# Shaping a nanobody against a DUF1902 protein

A glutamate near the end of a helix sits amid the surface our nanobody covers, with an aspartate just before it and a valine close behind. It belongs to the target, a DUF1902 domain-containing protein from Hyphomicrobiales.

Target sequence: MDTITISAVAFEEEGVWVVQGIEYDICTHAKDPASVPTAFMRAIAENACITQHLGREPLQGIKPAPARFKALFDEAVTQVKPVRDGLGLPHLPIAAMDIRLAEHA

Starting nanobody: QVQLVETGGGLVQAGGSLRLSCAASGNLSRFNVLGWYRQAPGKQRELVAAINSRGLTNYADSVQGRFTISRDNAKNAVYLQMNSLTPEDTAVYFCNARRRSADSISGEDDYWGQGTQVTVSS

Predicted complex (target, then binder):
């Protein structure tokens, strides 16, 4: 598996932060913006483990997010610092992580 | 292929104001996000202000309330109004423009100006 970039956009909805992956249609929630990077990495790790249990490469077969989330990501004016690279992902060759905070209408 | 040119830098006394301008050779309305960054000697380049295509803005905490980013589509320019300047604002200020590359879902075109010096004396 080649190195990969993993991106997400997060936005507040009804008091909860929705965290939506871009390259992979993986969605999770965080209680506040500071928790967004950790919540996303946990969701990625869980999906990587699930796909491997099904006999696939990690994250294989997970489609990209719907186009509206890509648009939200592209227009985001706030980036959050990624979590440390060693957060429990020994199966994923992640080269970069790009998490952005957006307003959602 | 897009050229960004900053103007408006210079020497100013603490408490003073400056307005930075960034002109582009290409149409700035084609970019998703426009911004101003700064770099002081020995420090990493940091975000100062950003504005997206819908006018939503973000500011560094250290400049919130003192600096205003704006864009003028008719003049194809982005501005940074800097008020209540302090010596800690001394840095080279860079104009930045970003847009999503058409060639990949995660690719991004990123353009920078050469920078303009702002020096705030006490």
């Amino acid at each position: 598996m080649d190195t990969i970039t993993i991106s997400a956009v997060a936005f507040e909805e009804e008091g909860v932060w929705v965290v939506q992956g871009i390259e992979y249609d993986i969605c999770t929630h965080a209680k506040d913006p500071a928790s967004v990077p950790t919540a996303f990495m946990r969701a990625i790790a869980e999906n990587a483990c699930i796909t491997q249990h099904l006999g696939r490469e990690p994250l294989q077969g997970i489609k990209p997010a719907p186009a509206r989330f890509k648009a939200l990501f592209d227009e985001a004016v706030t980036q959050v610092k990624p979590v440390r690279d060693g957060l429990g992902l020994p199966h994923l060759p992640i080269a970069a992580m790009d998490i952005r905070l957006a307003e959602h209408a | 292929q897009v050229q960004l040119v900053e103007t408006g830098g210079g020497l100013v006394q603490a408490g003073g104001s400056l307005r930075l301008s960034c002109a582009a050779s290409g149409n700035l309305s084609r970019f998703n996000v426009l911004g101003w960054y700064r770099q002081a000697p020995g420090k990493q380049r940091e975000l100062v202000a950003a504005i997206n295509s819908r006018g939503l803005t973000n500011y560094a905490d250290s400049v919130q309330g003192r600096f205003t980013i704006s864009r003028d589509n008719a003049k194809n320019a982005v501005y940074l109004q800097m008020n209540s300047l302090t010596p800690e604002d001394t840095a080279v200020y860079f104009c930045n423009a970003r847009r999503r590359s058409a060639d990949s879902i995660s690719g991004e075109d990123d353009y920078w100006g050469q920078g303009t010096q702002v020096t705030v004396s006490s």

Every structure and outcome here comes from computation, with no assay behind it. Residues are numbered sequentially along each chain, without an antibody scheme, so that glutamate is the target's E75. All mutations are in the binder, and each trial starts from the best sequence so far, the working design.

## Trial 1: N52D/R54I/L56F/I105P

In CDR2, N52 hydrogen-bonds to the backbone of target E75, R54 grazes E75 and E103, and L56 rests against V77 and E103. In CDR3, I105 meets target P64 and K70. With all four mutated, is the complex more or less stable?

Much less stable, the prediction says, with no reliable placement of the binder. Adding an acid and removing a base beside E75 may be unfavorable, though any of the four could be responsible.

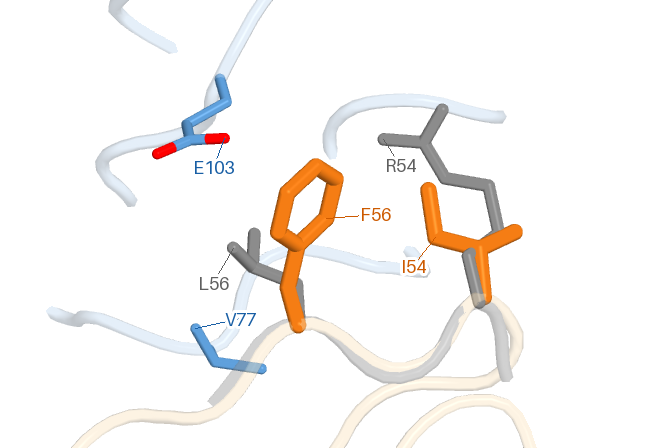
R54I and L56F are overlaid on the earlier pose near target V77 and E103, with old side chains gray, new ones orange and target residues blue. Each close-up shows one of several predicted models, with close polar atoms joined by dashes; the discussion ignores those that don't recur across predictions.

## Trial 2: T57F/E108W

T57 in CDR2 only brushes target V77, while E108 in CDR3 forms a salt bridge with target R100. True or false: these mutations weaken binding?

True, and predicted binding falls steeply, leaving the pose uncertain. Tryptophan cannot replace the charge pairing, a plausible cost, but the phenylalanine may also contribute.

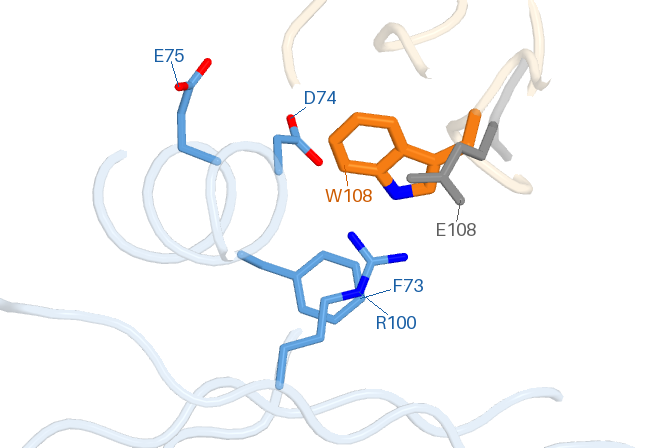
E108W is overlaid on the earlier pose beside target F73, D74, E75 and R100.

## Trial 3: A50W/N58Y

A50 and N58 of CDR2 both lie against target V77, and N58 hydrogen-bonds to its backbone. How does this aromatic pair stack up against the working design?

Far behind in predicted binding, with no dependable pose. Valine welcomes nonpolar neighbors, but these rings may need more room than it leaves.

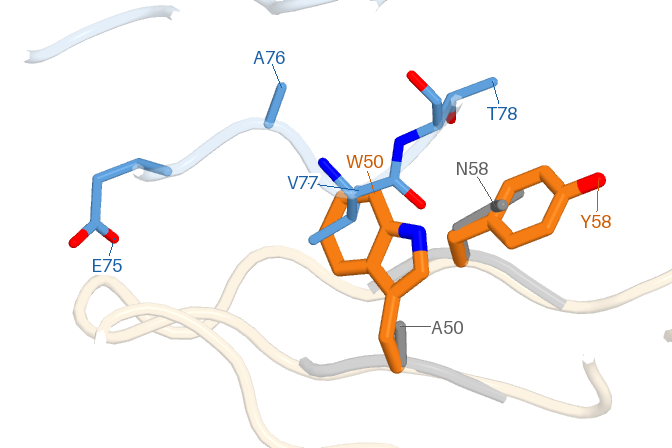
A50W and N58Y are superimposed on the earlier pose by target E75, A76, V77 and T78.

## Trial 4: N32V/T57N

N32 in CDR1 touches target D74 and hydrogen-bonds to E75; T57 is at the fringe of V77. Would these mutations compromise the binder's hold?

Yes, severely in the model, which cannot settle on a complex. Valine offers the acids no side-chain hydrogen bond, although T57N remains a suspect too.

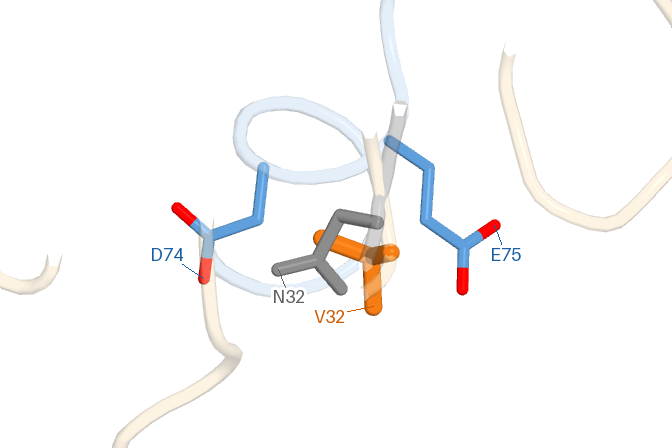
N32V is shown with target D74 and E75.

## Trial 5: V33K/N52F/N58R/I105R

V33 in CDR1 leans on target E75, N52 and N58 bond to the backbone of E75 and V77 respectively, and I105 touches P64 and K70. Can this more positive variant out-bind the working design?

No, it is predicted to fall far short and has no trustworthy pose. Nearby acids evidently do not guarantee a welcome for extra positive charge. The lost N52 bond or an arginine near target K70 could each matter.

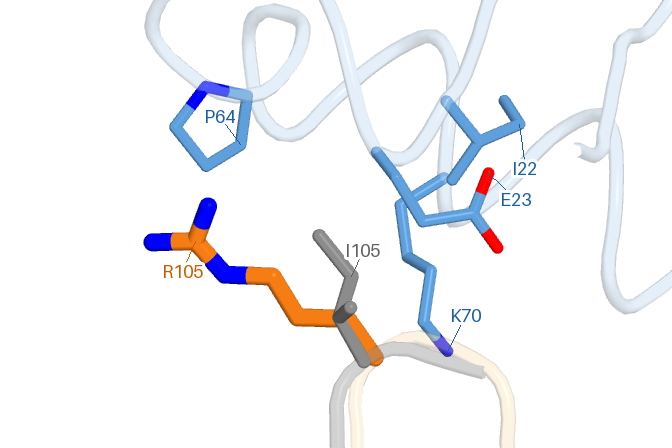
I105R is placed on the earlier pose near target I22, E23, P64 and K70.

## Trial 6: N32M/R100A

N32 bonds to target E75. The binder's own R100, in CDR3, forms a salt bridge with target D74 while lying against the like-charged K70. How would you describe the impact of replacing both?

Strongly negative, by prediction, and the pose becomes doubtful. Any repulsion from K70 should ease, but both side chains lose their means of bonding to the acids.

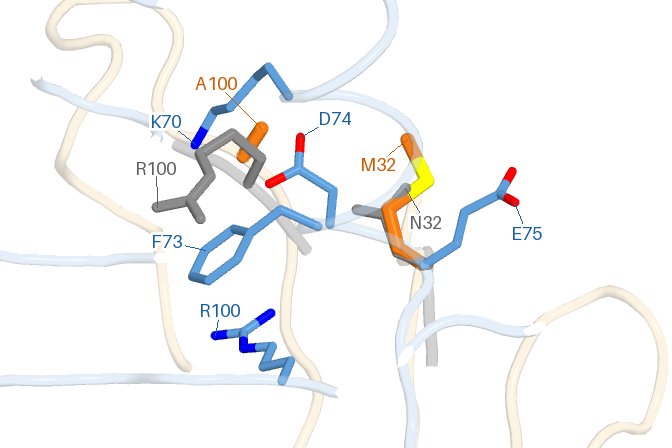
N32M and R100A appear with target K70, F73, D74, E75 and R100.

## Trial 7: L56I/R100H

L56 contacts target V77 and E103, and binder R100 sits between the opposite charges of K70 and D74. Do isoleucine and histidine make the complex more or less stable?

More stable, as computed. I56 keeps the E103 contact, H100 hydrogen-bonds to target K70 and D74, and the backbone of binder G107 now bonds to K70. Binder V33 also reaches V77. A mostly neutral histidine may preserve polar contact without repelling the lysine, though its share cannot be separated from that of L56I. Both enter the working design.

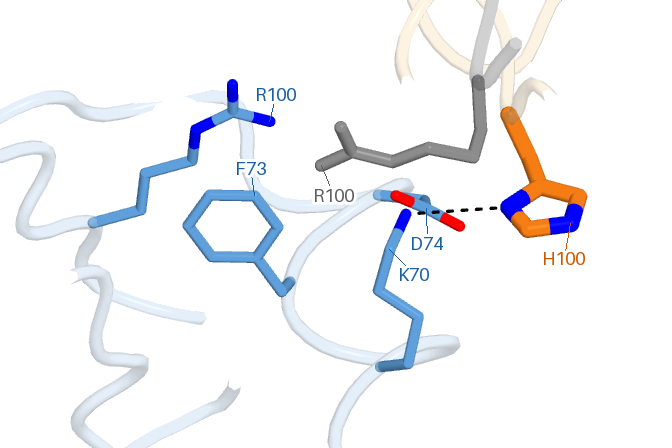
R100H is shown among target K70, F73, D74 and R100.

## Trial 8: L28I/R30S/S53T/N58K

L28 and R30 in CDR1 have no lasting target contact. In CDR2, S53 bonds to target E75 through both backbone and side chain, and N58 bonds to V77 and T78. True or false: this set makes a weaker binder?

False, it is predicted to bind more strongly. T53 retains the bonds to E75 and adds packing, while K58 touches V77 but gives up the hydrogen bonds. I28 and S30 stay clear of the target, and the backbone bond to target K70 passes from G107 to I105. Threonine's extra methyl may help, but no mutation is isolated. All four are carried forward.

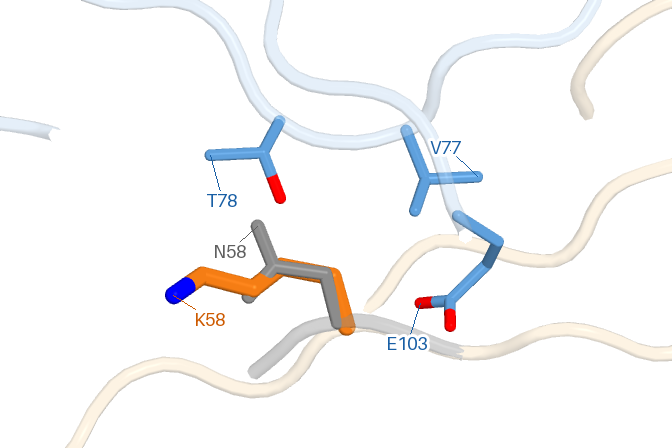
N58K is drawn near target V77, T78 and E103.

## Trial 9: T53Y/I56W

T53 grips target E75, and I56 lies against E103. Where does the variant with two large rings stand relative to the working design?

A long way behind in predicted binding, without a credible pose. Tyrosine keeps a hydroxyl but probably holds it too far out for E75, and tryptophan may add crowding.

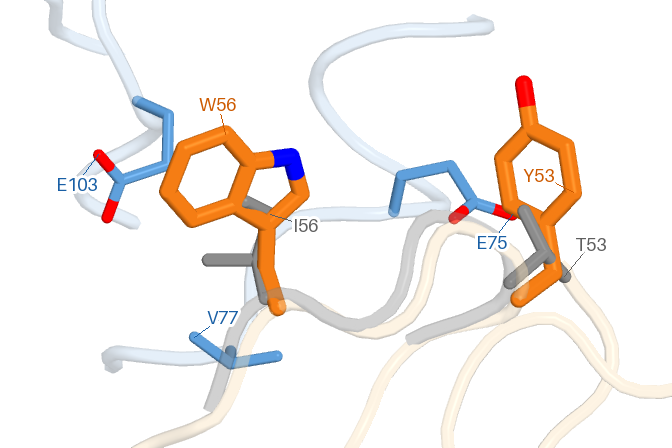
T53Y and I56W are overlaid on the earlier pose by target E75, V77 and E103.

## Trial 10: R98F

R98 in CDR3 hydrogen-bonds to the backbone of target A76, close to the positive target R100. Is phenylalanine likely to loosen the binder's hold?

Yes, greatly, according to the model, which no longer places the binder reliably. This mutation acts alone, suggesting that the backbone bond, or arginine's shape, is worth more than relief from repulsion.

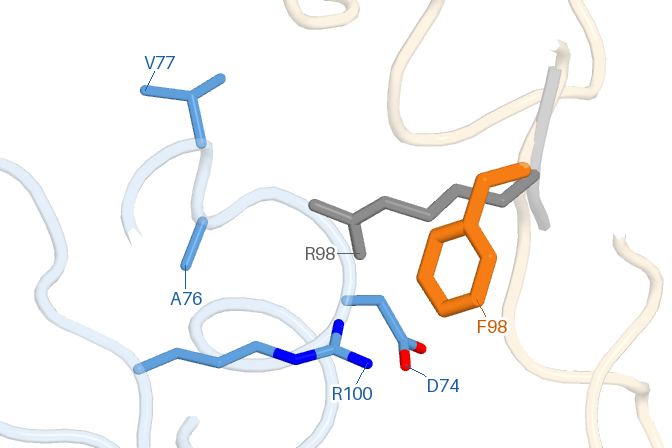
R98F is set on the earlier pose beside target D74, A76, V77 and R100.

## Trial 11: N32F

N32 still touches target D74 and bonds to E75. Can a phenylalanine here out-bind the working design?

No, predicted binding drops sharply and the pose is unresolved. As with valine and methionine, a nonpolar group replaces the amide, and now no other mutation shares the blame. These acids seem to need a polar partner.

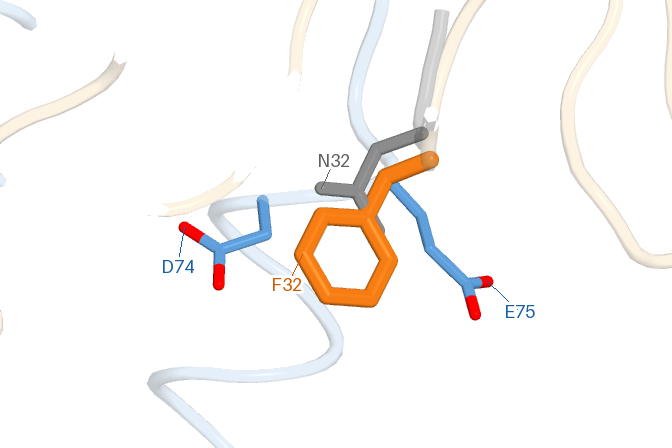
N32F is shown next to target D74 and E75.

## Trial 12: I105M/G107L

In CDR3, I105 touches target P64 and bonds through its backbone to K70, which G107 only skims. What impact do these replacements have on binding?

A heavily negative one, in the prediction. M105 reaches target I22, P64 and K70, but the backbone bond disappears and L107 finds no stable partner. Binder A50 loses target V77, and binder S106 loses its bond to E23. Perhaps the loop needs glycine's flexibility.

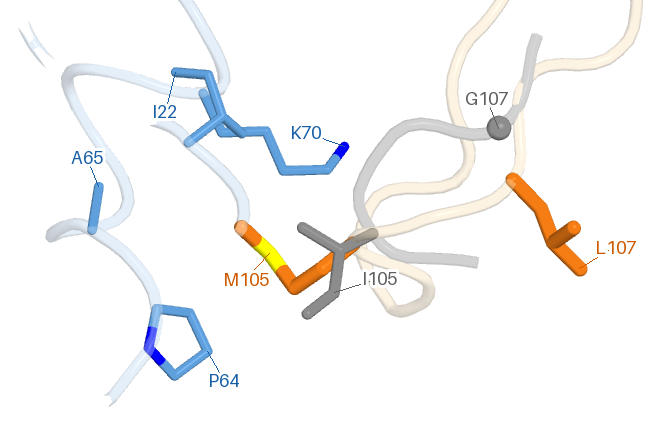
I105M and G107L appear with target I22, P64, A65 and K70.

## Trial 13: T53P

T53 offers target E75 both its backbone NH and its hydroxyl. Would proline leave the complex more or less stable?

Far less stable, as modelled, with no convincing pose. Proline has neither donor and restricts the backbone, so it probably dismantles this hold on the glutamate.

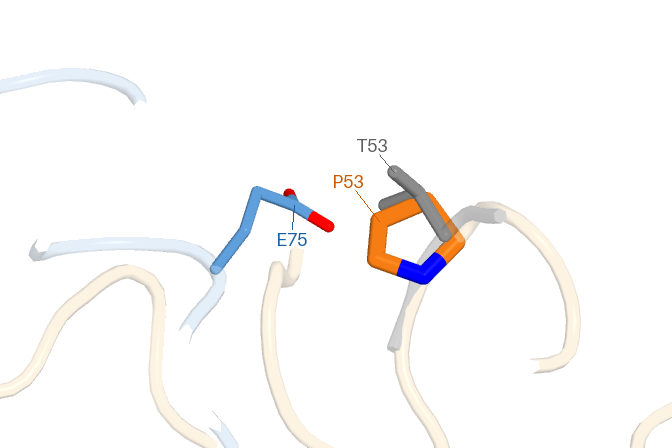
T53P is superimposed on the earlier pose at target E75.

## Trial 14: S106T

S106 in CDR3 touches target E23 and hydrogen-bonds to it. True or false: adding a methyl group here weakens binding?

False, predicted binding strengthens. T106 loses the hydrogen bond but nestles against target I22, E23 and P64, and the backbone bond to K70 returns from I105 to G107. Better filling of this partly nonpolar patch likely explains the gain. T106 joins the working design.

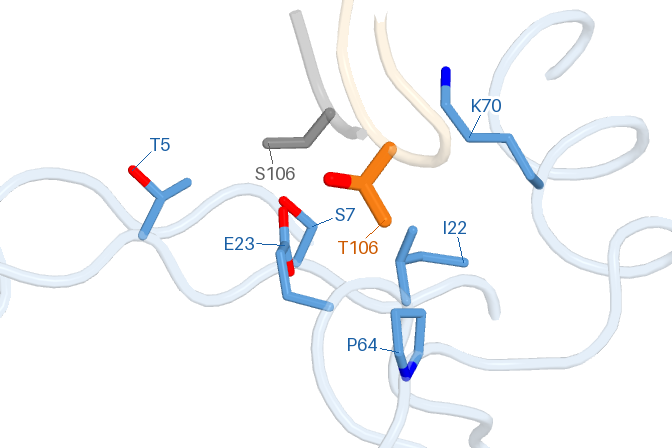
S106T is shown among target T5, S7, I22, E23, P64 and K70.

## Trial 15: T53S/G55R/H100R/T106S

T53 holds target E75, H100 bonds to K70, and T106 meets I22, E23 and P64; all three revert to their starting residues. G55 in CDR2 has no regular target contact. How does this variant compare with the working design?

It trails far behind in predicted binding. S53 keeps its bonds but loses packing, and S106 regains the E23 bond while leaving I22 and P64. Binder R100 touches K70 and D74 without bonding, and R55 finds no partner. Undoing earlier gains probably contributes, though losing the glycine could too.

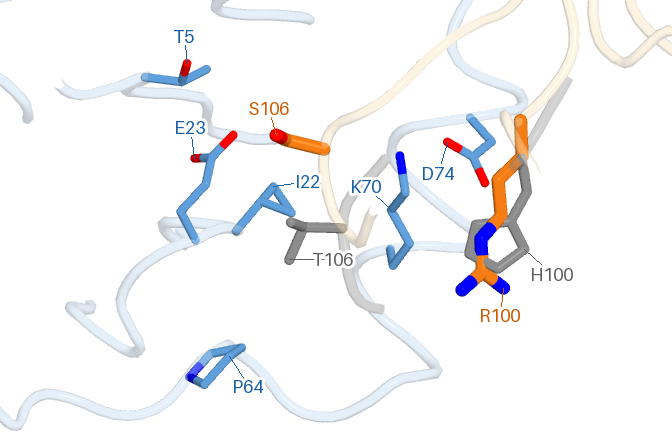
T106S and H100R are drawn with target T5, I22, E23, P64, K70 and D74.

## Trial 16: R98F

With T106 now present, binder R98 still bonds to the backbone of target A76, near target R100. Would phenylalanine compromise the hold in this setting?

Yes, the computed loss is again large and the pose uncertain. The added packing in CDR3 apparently cannot replace what the arginine supplies.

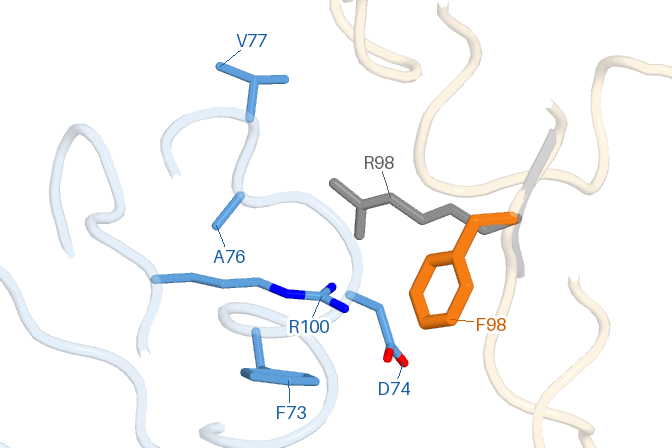
R98F is overlaid on the earlier pose near target F73, D74, A76, V77 and R100.

## What this target wants

The best design comes from trial 14 and carries L28I/R30S/S53T/L56I/N58K/R100H/S106T. Its modelled interface is confident, and its predicted binding is far better than at the start.

Final nanobody: QVQLVETGGGLVQAGGSLRLSCAASGNISSFNVLGWYRQAPGKQRELVAAINTRGITKYADSVQGRFTISRDNAKNAVYLQMNSLTPEDTAVYFCNARRHSADSITGEDDYWGQGTQVTVSS

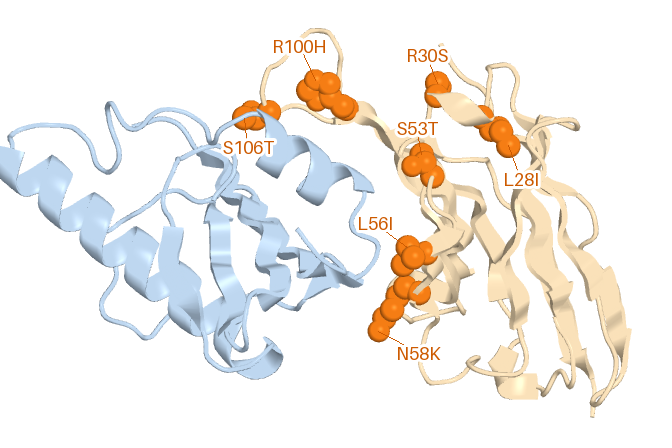
The whole final complex shows the target in pale blue, the binder in pale orange and the side chains changed from the start as orange spheres.

The predictions favor compact hydrogen-bond donors around target E75: binder N32, N52 and T53. They also favor keeping binder R98 against the A76 backbone, despite the positive charge nearby. Single mutations support positions 32, 53 and 98, and show that threonine beats serine at 106, beside target I22, E23 and P64.

The other preferences rest on combined mutations. They point to small V33 and A50 beside target V77, with K58 alongside, and I56 against E103. In CDR3 they favor H100 and the G107 backbone facing target K70, I105 on P64, and E108 paired with target R100.

The predictions argue against proline at 53, nonpolar residues at 32, and aromatic bulk in place of polar contacts. On this surface they reward mostly modest changes that preserve the hydrogen bonds around E75 and fit a little more closely.